Interviewer: The binder covers a patch of strands and loops on a DUF6960 family protein from Deinococcus, where hydrophobic side chains lie among charged ones.

The target sequence is: MEKVRRFGLYPWFEEHGVHLVHSDDLDAWRALGPYGRVFELLGEEGEYLALGYGDQIFWVRPELWRELRDVPFGVGDRVQTQDRIEGIIYEALWHHQHEQAFYLILKQGRRTTKRYSKYDLT

The starting design, a 74-residue minibinder, is: QDPNLKYAGWSDEEKFREVQRLVAAGDLHEAKKVAYLILFYGDDEDLRARAREVARQAAKAMGLKFPKFFLRAQ

Here is the predicted structure of the unmutated complex.
Amino acid sequence: MEKVRRFGLYPWFEEHGVHLVHSDDLDAWRALGPYGRVFELLGEEGEYLALGYGDQIFWVRPELWRELRDVPFGVGDRVQTQDRIEGIIYEALWHHQHEQAFYLILKQGRRTTKRYSKYDLT
Amino acid sequence: QDPNLKYAGWSDEEKFREVQRLVAAGDLHEAKKVAYLILFYGDDEDLRARAREVARQAAKAMGLKFPKFFLRAQ
Repeated sequence: MEKVRRFGLYPWFEEHGVHLVHSDDLDAWRALGPYGRVFELLGEEGEYLALGYGDQIFWVRPELWRELRDVPFGVGDRVQTQDRIEGIIYEALWHHQHEQAFYLILKQGRRTTKRYSKYDLT
Repeated sequence: QDPNLKYAGWSDEEKFREVQRLVAAGDLHEAKKVAYLILFYGDDEDLRARAREVARQAAKAMGLKFPKFFLRAQ
């Protein structure tokens, strides 16, 4: 199946209104803190987009969606570093000044703090 | 184990067995969550179709207003 993966930002604060997030998802959305995170756009249903972030899927209205280009990975992806360490992405964040995604990975199930760009991972 | 990546690396079959266990246990919120993972990320068309139906039934039982997901033409 040839599927183009789409990624973007949803720069939401409380002032934008809770109506933008499906009420069933609001508590998890607040706990996550969506600002600065790179979400995967998984689909649409009615007036909602389905945004993925690891095992979490959030239904949001499209008003604040900002699609990104050249983002190849998302949270939950299995990747390999340049020194051949396999890991799983646990954070995908947006570097506003460099206008690029950066990633943090689990190594052997443990969170690490090194920031990886798309050029550091395969 | 990272709670946001519990199902990372699970096959469609493993996820669906967990959906069935969760439904039997009455944990419809988690069952719907795992079913969505199969629906949006899975490769097995039979399991995706079955997961879609579980998600619809769980959403209905929980009083959610989500219509059919993913496979509805727009």

How do they meet?

Designer: The binder's second helix lies across target Leu42, Ile57 and Trp59, its N-terminal loop reaches target Asp55 and Tyr90, and its C-terminal loop runs past target His22 and Glu45. Every structure and every verdict on binding here comes from computation, not experiment.

Interviewer: How does Phe66Ser/Phe69Tyr do?

Designer: It ranks lower than the start. Binder Phe66 rests against target His22, and Phe69 against target Glu45 and Trp59. Neither replacement keeps a stable contact, so lost packing is the likely cost.

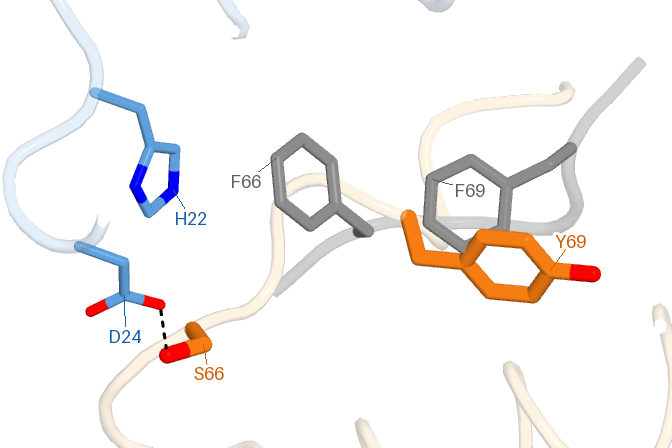
Phe66Ser/Phe69Tyr near target His22 and Asp24, with old side chains gray, new ones orange and target residues blue. Throughout, dashed lines are the polar contacts of just the one model drawn; the text counts only contacts that most of the models share.

Interviewer: What about Leu37Phe/Leu64Phe?

Designer: That ranks far lower, with no reliable binding arrangement predicted. The leucines touch target Asp55 and Asp24 respectively, and a bulkier ring may crowd either site.

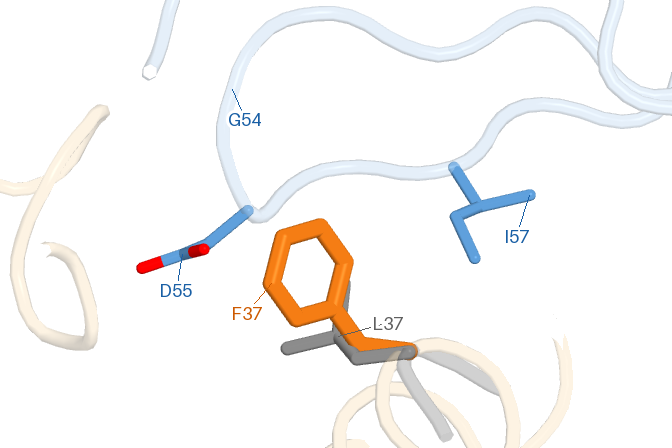
Leu37Phe with target Gly54, Asp55 and Ile57.

Interviewer: And Leu37Val/Tyr41Arg/Ala59Ile?

Designer: It ranks higher and becomes the working design. Binder Val37 still touches target Asp55, while position 59 stays out of contact. Arg41 keeps the tyrosine's contact with target Leu42, adding a salt bridge to target Glu40 and a hydrogen bond to the target's Gly54 backbone. Those bonds plausibly outweigh the nearby positive charge of target Arg5, though no substitution is isolated.

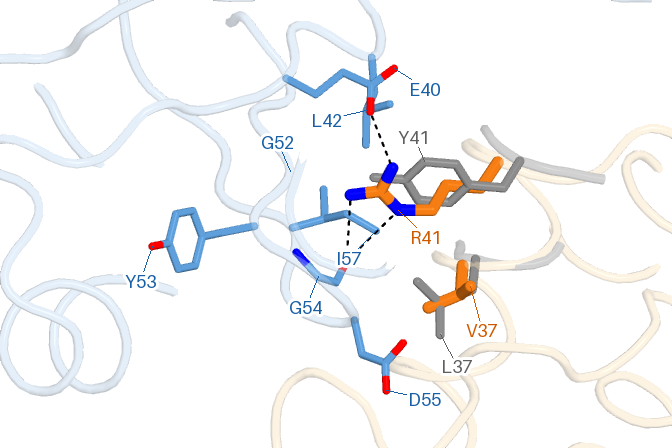
Leu37Val/Tyr41Arg with target Glu40, Leu42, Gly54 and Asp55.

Interviewer: Where does Asp2Leu/Asp43Leu/Leu64Phe land?

Designer: About level with the working design, which stays. Binder position 2 trades a salt bridge with target Arg111 for nonpolar contact with that residue and target Tyr90. Position 43 remains uninvolved, and Phe64 reaches target His22 as well as Asp24. Since Phe64 is tolerated here, Leu37Phe looks the likelier problem earlier.

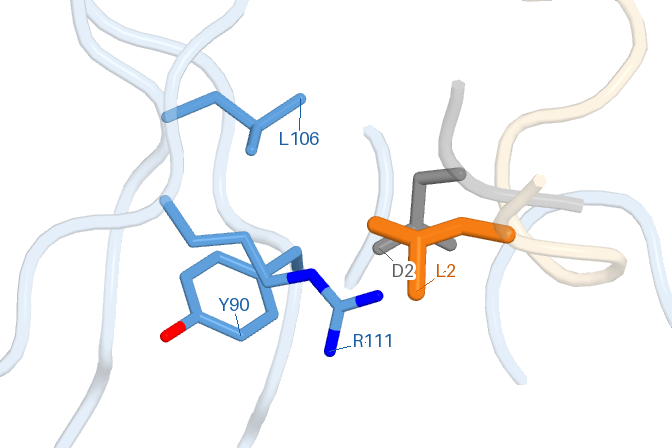
Asp2Leu with target Tyr90, Leu106 and Arg111.

Interviewer: What happens with Arg41Tyr/Phe69Leu?

Designer: The variant ranks far lower, and its placement becomes uncertain. It removes Arg41's polar bonds and the ring lying against target Glu45, Gly46 and Trp59. The starting design docks with Tyr41, so that reversal alone may not explain it.

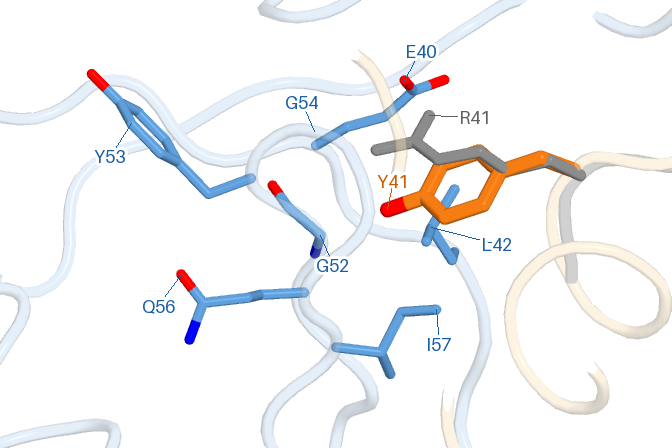
Arg41Tyr on the earlier pose, with target Glu40, Leu42 and Gly54.

Interviewer: How about Ile38Val/Arg56Glu?

Designer: This ranks higher and is carried forward. Neither binder position holds a contact before or after, so any effect is presumably indirect. Elsewhere, binder His29 gains a hydrogen bond to target Asp24, but other contacts disappear, leaving no clear explanation.

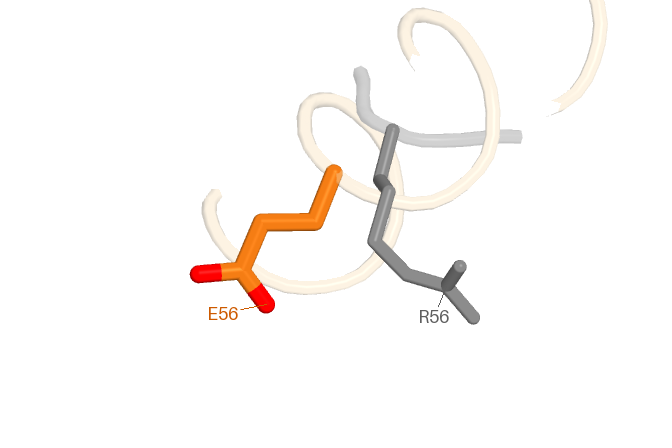
Arg56Glu, with no target residue close enough to draw.

Interviewer: And Tyr36Lys/Leu64Val?

Designer: It ranks lower. Like the tyrosine, binder Lys36 touches target Trp59, and it adds a salt bridge to target Asp25 and a hydrogen bond to the target's Ile57 backbone. However, the shorter Val64 loses target Asp24, as does binder His29. The new bonds apparently fail to compensate.

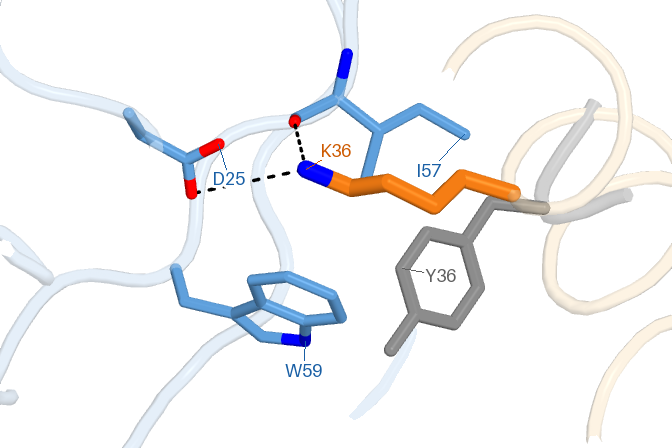
Tyr36Lys with target Asp25, Ile57 and Trp59.

Interviewer: What does Ala8Val/Leu64Met/Lys68Ala do?

Designer: The ranking hardly moves, although the binder shifts, and nothing is kept. Binder Val8 meets target Ile88 more fully than alanine does, Met64 preserves the contact with target Asp24, and position 68 has no lasting partner either way.

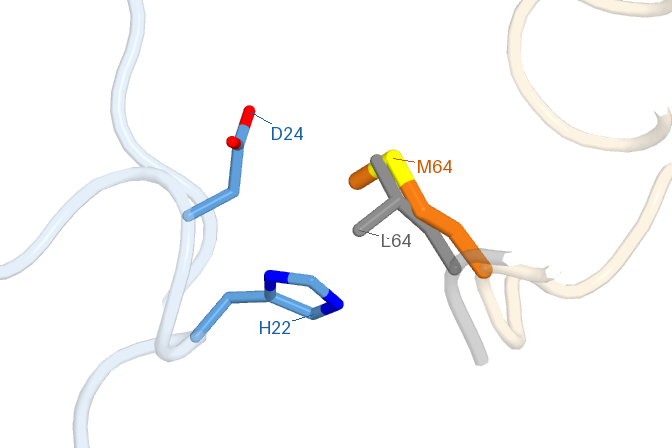
Leu64Met with target His22 and Asp24.

Interviewer: How does Leu5Lys/Tyr36Lys compare?

Designer: It ranks far lower, and no dependable pose emerges. Binder Leu5 normally nestles among target Ile88, Tyr90 and Leu106, a hydrophobic patch poorly suited to a charge. Lys36 still allowed docking in the earlier variant, which points toward Leu5Lys.

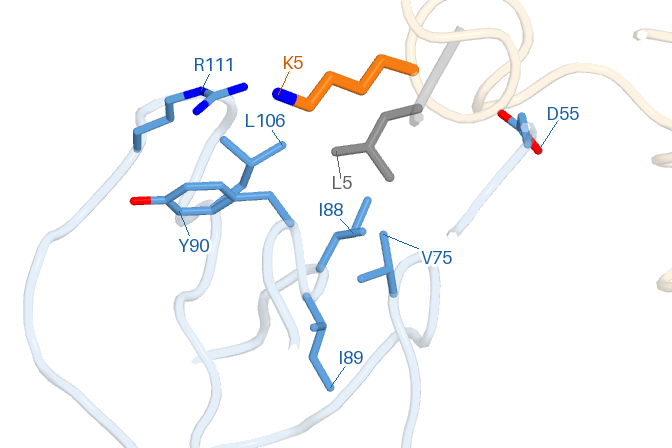
Leu5Lys on the earlier pose, with target Ile88, Tyr90 and Leu106.

Interviewer: What about Tyr36Leu/Ala73Thr?

Designer: This pair ranks far lower. Binder Leu36 gives up target Trp59 and only grazes target Ile57, while position 73 stays clear of the target. Leucine probably lacks the reach and flat face that let tyrosine meet tryptophan.

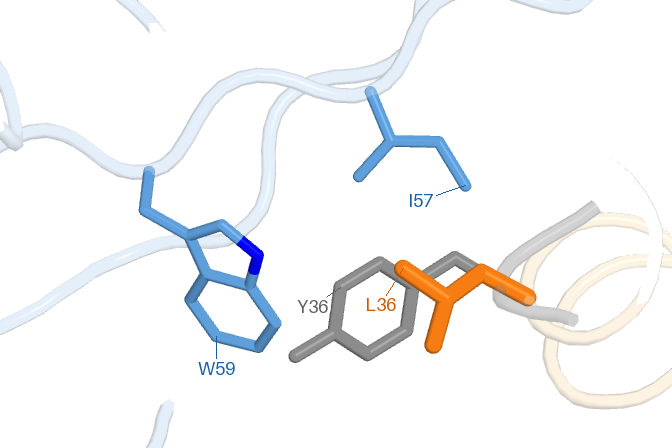
Tyr36Leu with target Ile57 and Trp59.

Interviewer: And Ala8Val/Lys68Arg?

Designer: It ranks about the same and is set aside. Binder Val8 again meets target Ile88, but Leu5 loses that contact, perhaps an even exchange. Arg68, like the lysine, finds no regular partner.

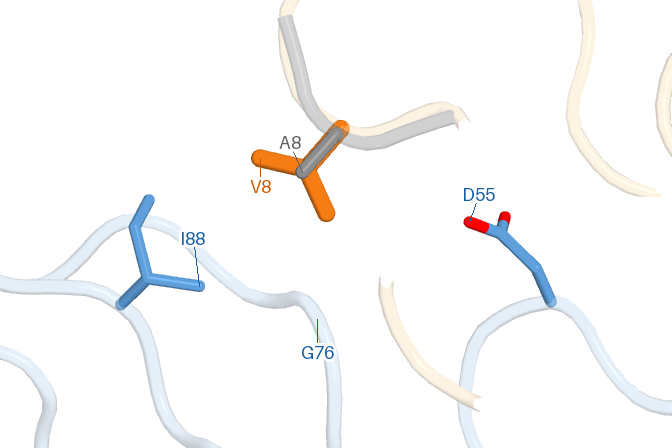
Ala8Val with target Asp55, Gly76 and Ile88.

Interviewer: What comes of Tyr36Phe/Phe40Glu/Pro67Ala?

Designer: It ranks far lower, in a shifted pose. Binder Phe36 keeps target Trp59, and position 67 moves from target Tyr48 to Glu45. Binder Phe40 had covered target Leu42, Ala50, Ile57 and Trp59; glutamate loses them all and approaches the target's own Glu40. Lost packing and charge repulsion are the likely costs.

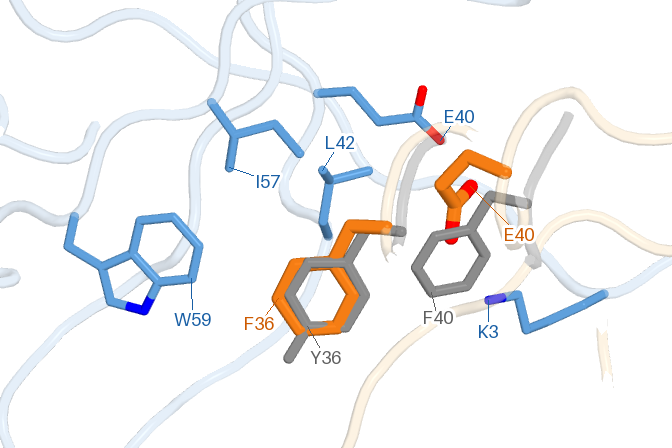
Tyr36Phe/Phe40Glu with target Glu40, Leu42, Ile57 and Trp59.

Interviewer: How does Val37Ile/Phe40Tyr/Phe66Trp fare?

Designer: It ranks far lower, and the binder moves. Ile37 keeps target Asp55, but Tyr40 retains only target Leu42, and Trp66 loses the phenylalanine's hold on target His22 and Trp59. The enlarged side chains may not fit, though their effects cannot be separated.

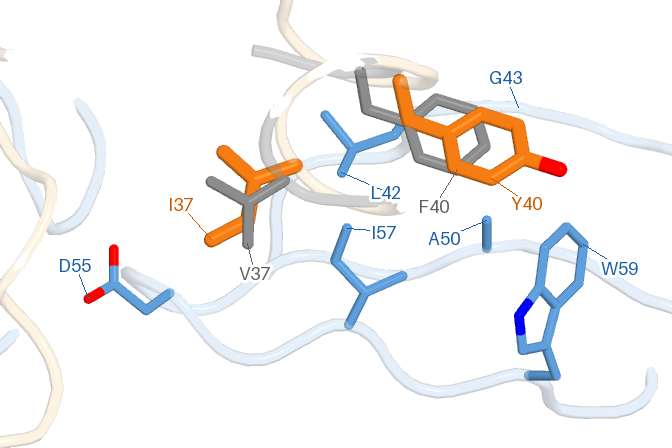
Val37Ile/Phe40Tyr with target Leu42, Ala50, Asp55, Ile57 and Trp59.

Interviewer: And Arg41Val/Lys65Gln?

Designer: That ranks far lower, without a trustworthy docking position. Valine cannot supply binder Arg41's bonds to target Glu40 and Gly54, and it is much shorter than either arginine or the original tyrosine. Binder Lys65 bonds to target His22 through its backbone, which glutamine could also do, so position 41 is the stronger suspect.

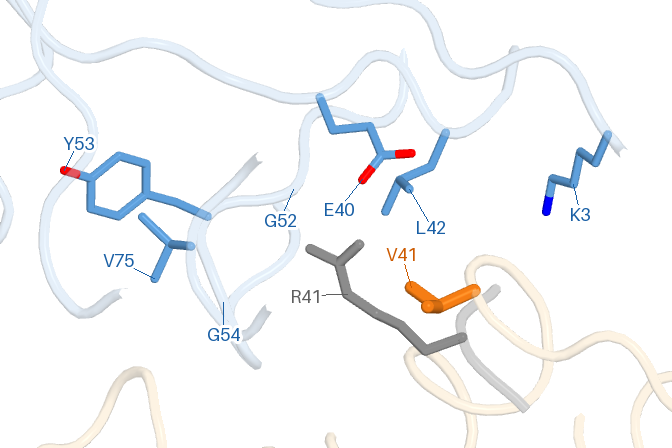
Arg41Val with target Glu40, Leu42 and Gly54.

Interviewer: What about Phe40Asp/Phe70Lys?

Designer: The variant ranks far lower, and the prediction cannot place it with confidence. Binder Phe70 has no consistent contact in this working design, whereas Asp40 would put a charge against the target's hydrophobic patch around Leu42. That echoes the glutamate variant, although Lys70 may contribute.

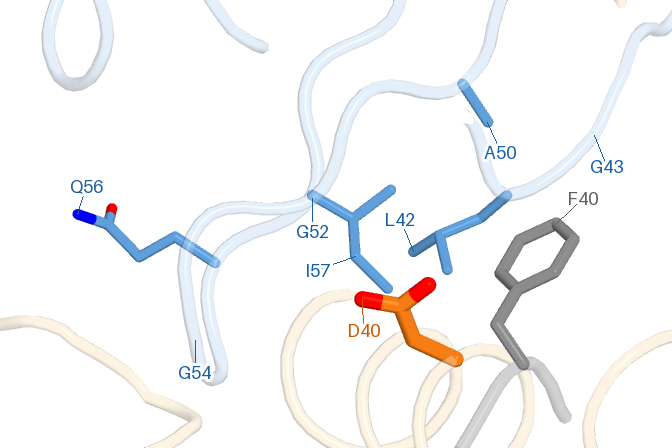
Phe40Asp on the earlier pose, with target Leu42, Ala50 and Ile57.

Interviewer: Where does Asp2Arg/Arg52Lys/Leu71His come out?

Designer: It ranks lower. Binder Arg2 gains contact with target Tyr90 and a salt bridge to target Glu91, but now presents a like charge to target Arg111, its former partner, which may be the cost. Position 52 loses a faint contact with target Glu45, and position 71 remains unengaged.

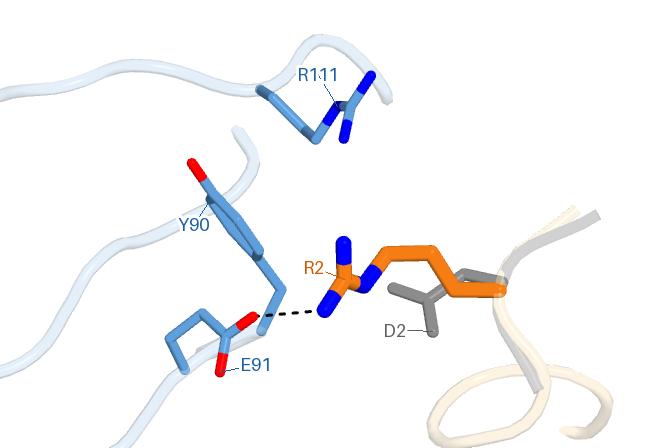
Asp2Arg with target Tyr90, Glu91 and Arg111.

Interviewer: And Met62Gln/Leu71Gly?

Designer: It ranks far higher and becomes the working design. Both binder positions go from no stable contact to glancing ones, Gln62 with target His22 and Glu45, and Gly71 with target Lys3, Val4 and Arg5. More telling, the pose shifts. Binder Phe70 now lies against target Arg6 and Leu41 through Glu44, with a backbone-to-backbone hydrogen bond to Leu42. Binder Tyr36 spreads across the hydrophobic patch, where Phe40 keeps only target Leu42. Glycine's flexibility may let the tail settle, but either substitution could be responsible.

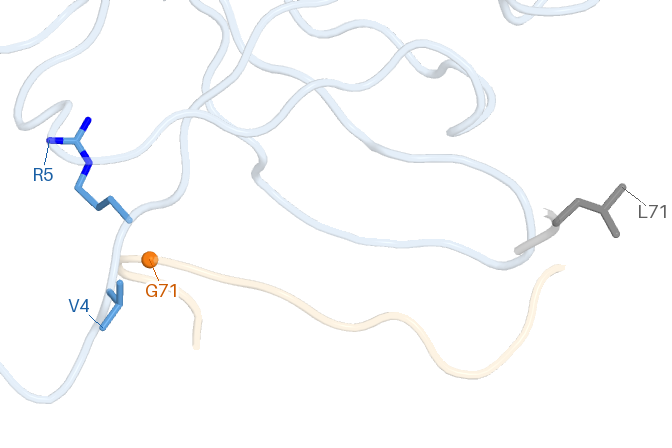
Leu71Gly with target Val4 and Arg5.

Interviewer: How does His29Trp/Val37Lys do?

Designer: It ranks far lower. Binder Trp29 keeps most of the histidine's contacts, including the hydrogen bond to target Asp25. Lys37 still touches target Asp55 and adds a bond to the target's Gly54 backbone. Yet binder Tyr36 loses target Leu42 and Ala50, suggesting that the larger side chains disturb how the helix sits.

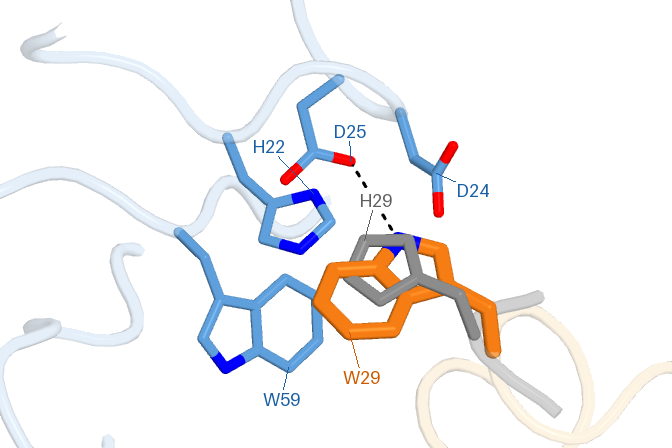
His29Trp with target His22, Asp24, Asp25 and Trp59.

Interviewer: What about Lys33Glu/Phe70Tyr?

Designer: This ranks far lower, with the binder displaced. Binder Lys33 has a salt bridge to target Asp25 and touches target Trp59; glutamate instead faces the like charges of target Asp24 and Asp25. Tyr70 loses the phenylalanine's contacts and merely brushes target Glu47. Either change could account for the drop.

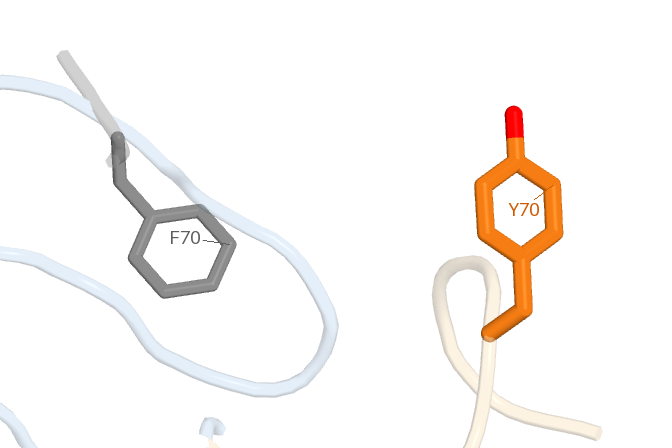
Phe70Tyr, with no target residue close enough to draw.

Interviewer: Which design is best overall?

Designer: The one carrying Leu37Val/Ile38Val/Tyr41Arg/Arg56Glu/Ala59Ile/Met62Gln/Leu71Gly. It ranks far higher than the start, with a confidently predicted interface.

Its sequence is: QDPNLKYAGWSDEEKFREVQRLVAAGDLHEAKKVAYVVLFRGDDEDLRARAREVAEQAIKAQGLKFPKFFGRAQ

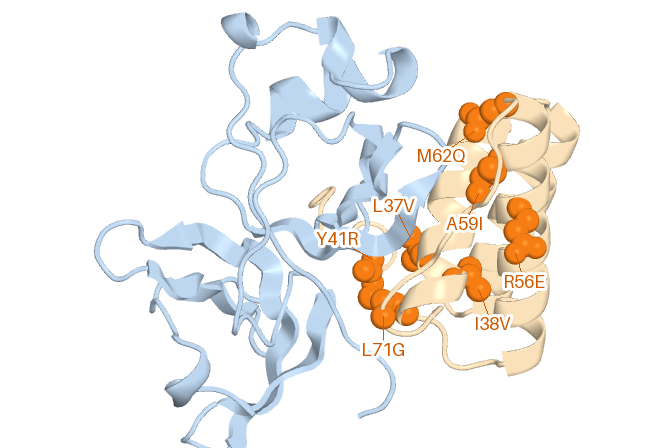
The final complex, with the target pale blue, the binder pale orange and side chains that differ from the start as orange spheres.

Interviewer: So what does this target want from a binder?

Designer: The predictions favor hydrophobic anchors bordered by complementary charges. On the binder, that means Leu5 against target Ile88, Tyr90 and Leu106; Tyr36 across target Leu42, Ala50, Ile57 and Trp59; Phe40 against target Leu42; and Phe70 along the target's Leu41 to Glu44 stretch, followed by a flexible glycine.

Around those anchors, they favor a compact Val37 and a long Arg41, which in the final pose forms a salt bridge with target Asp55. Binder His29 and Lys33 suit target Asp25, and binder Asp2 suits target Arg111.

They disfavor charges at the hydrophobic anchors, like charges facing each other, extra bulk at binder position 37, and tyrosine at 40 or 70. Because every variant combines substitutions, each of these preferences remains an inference.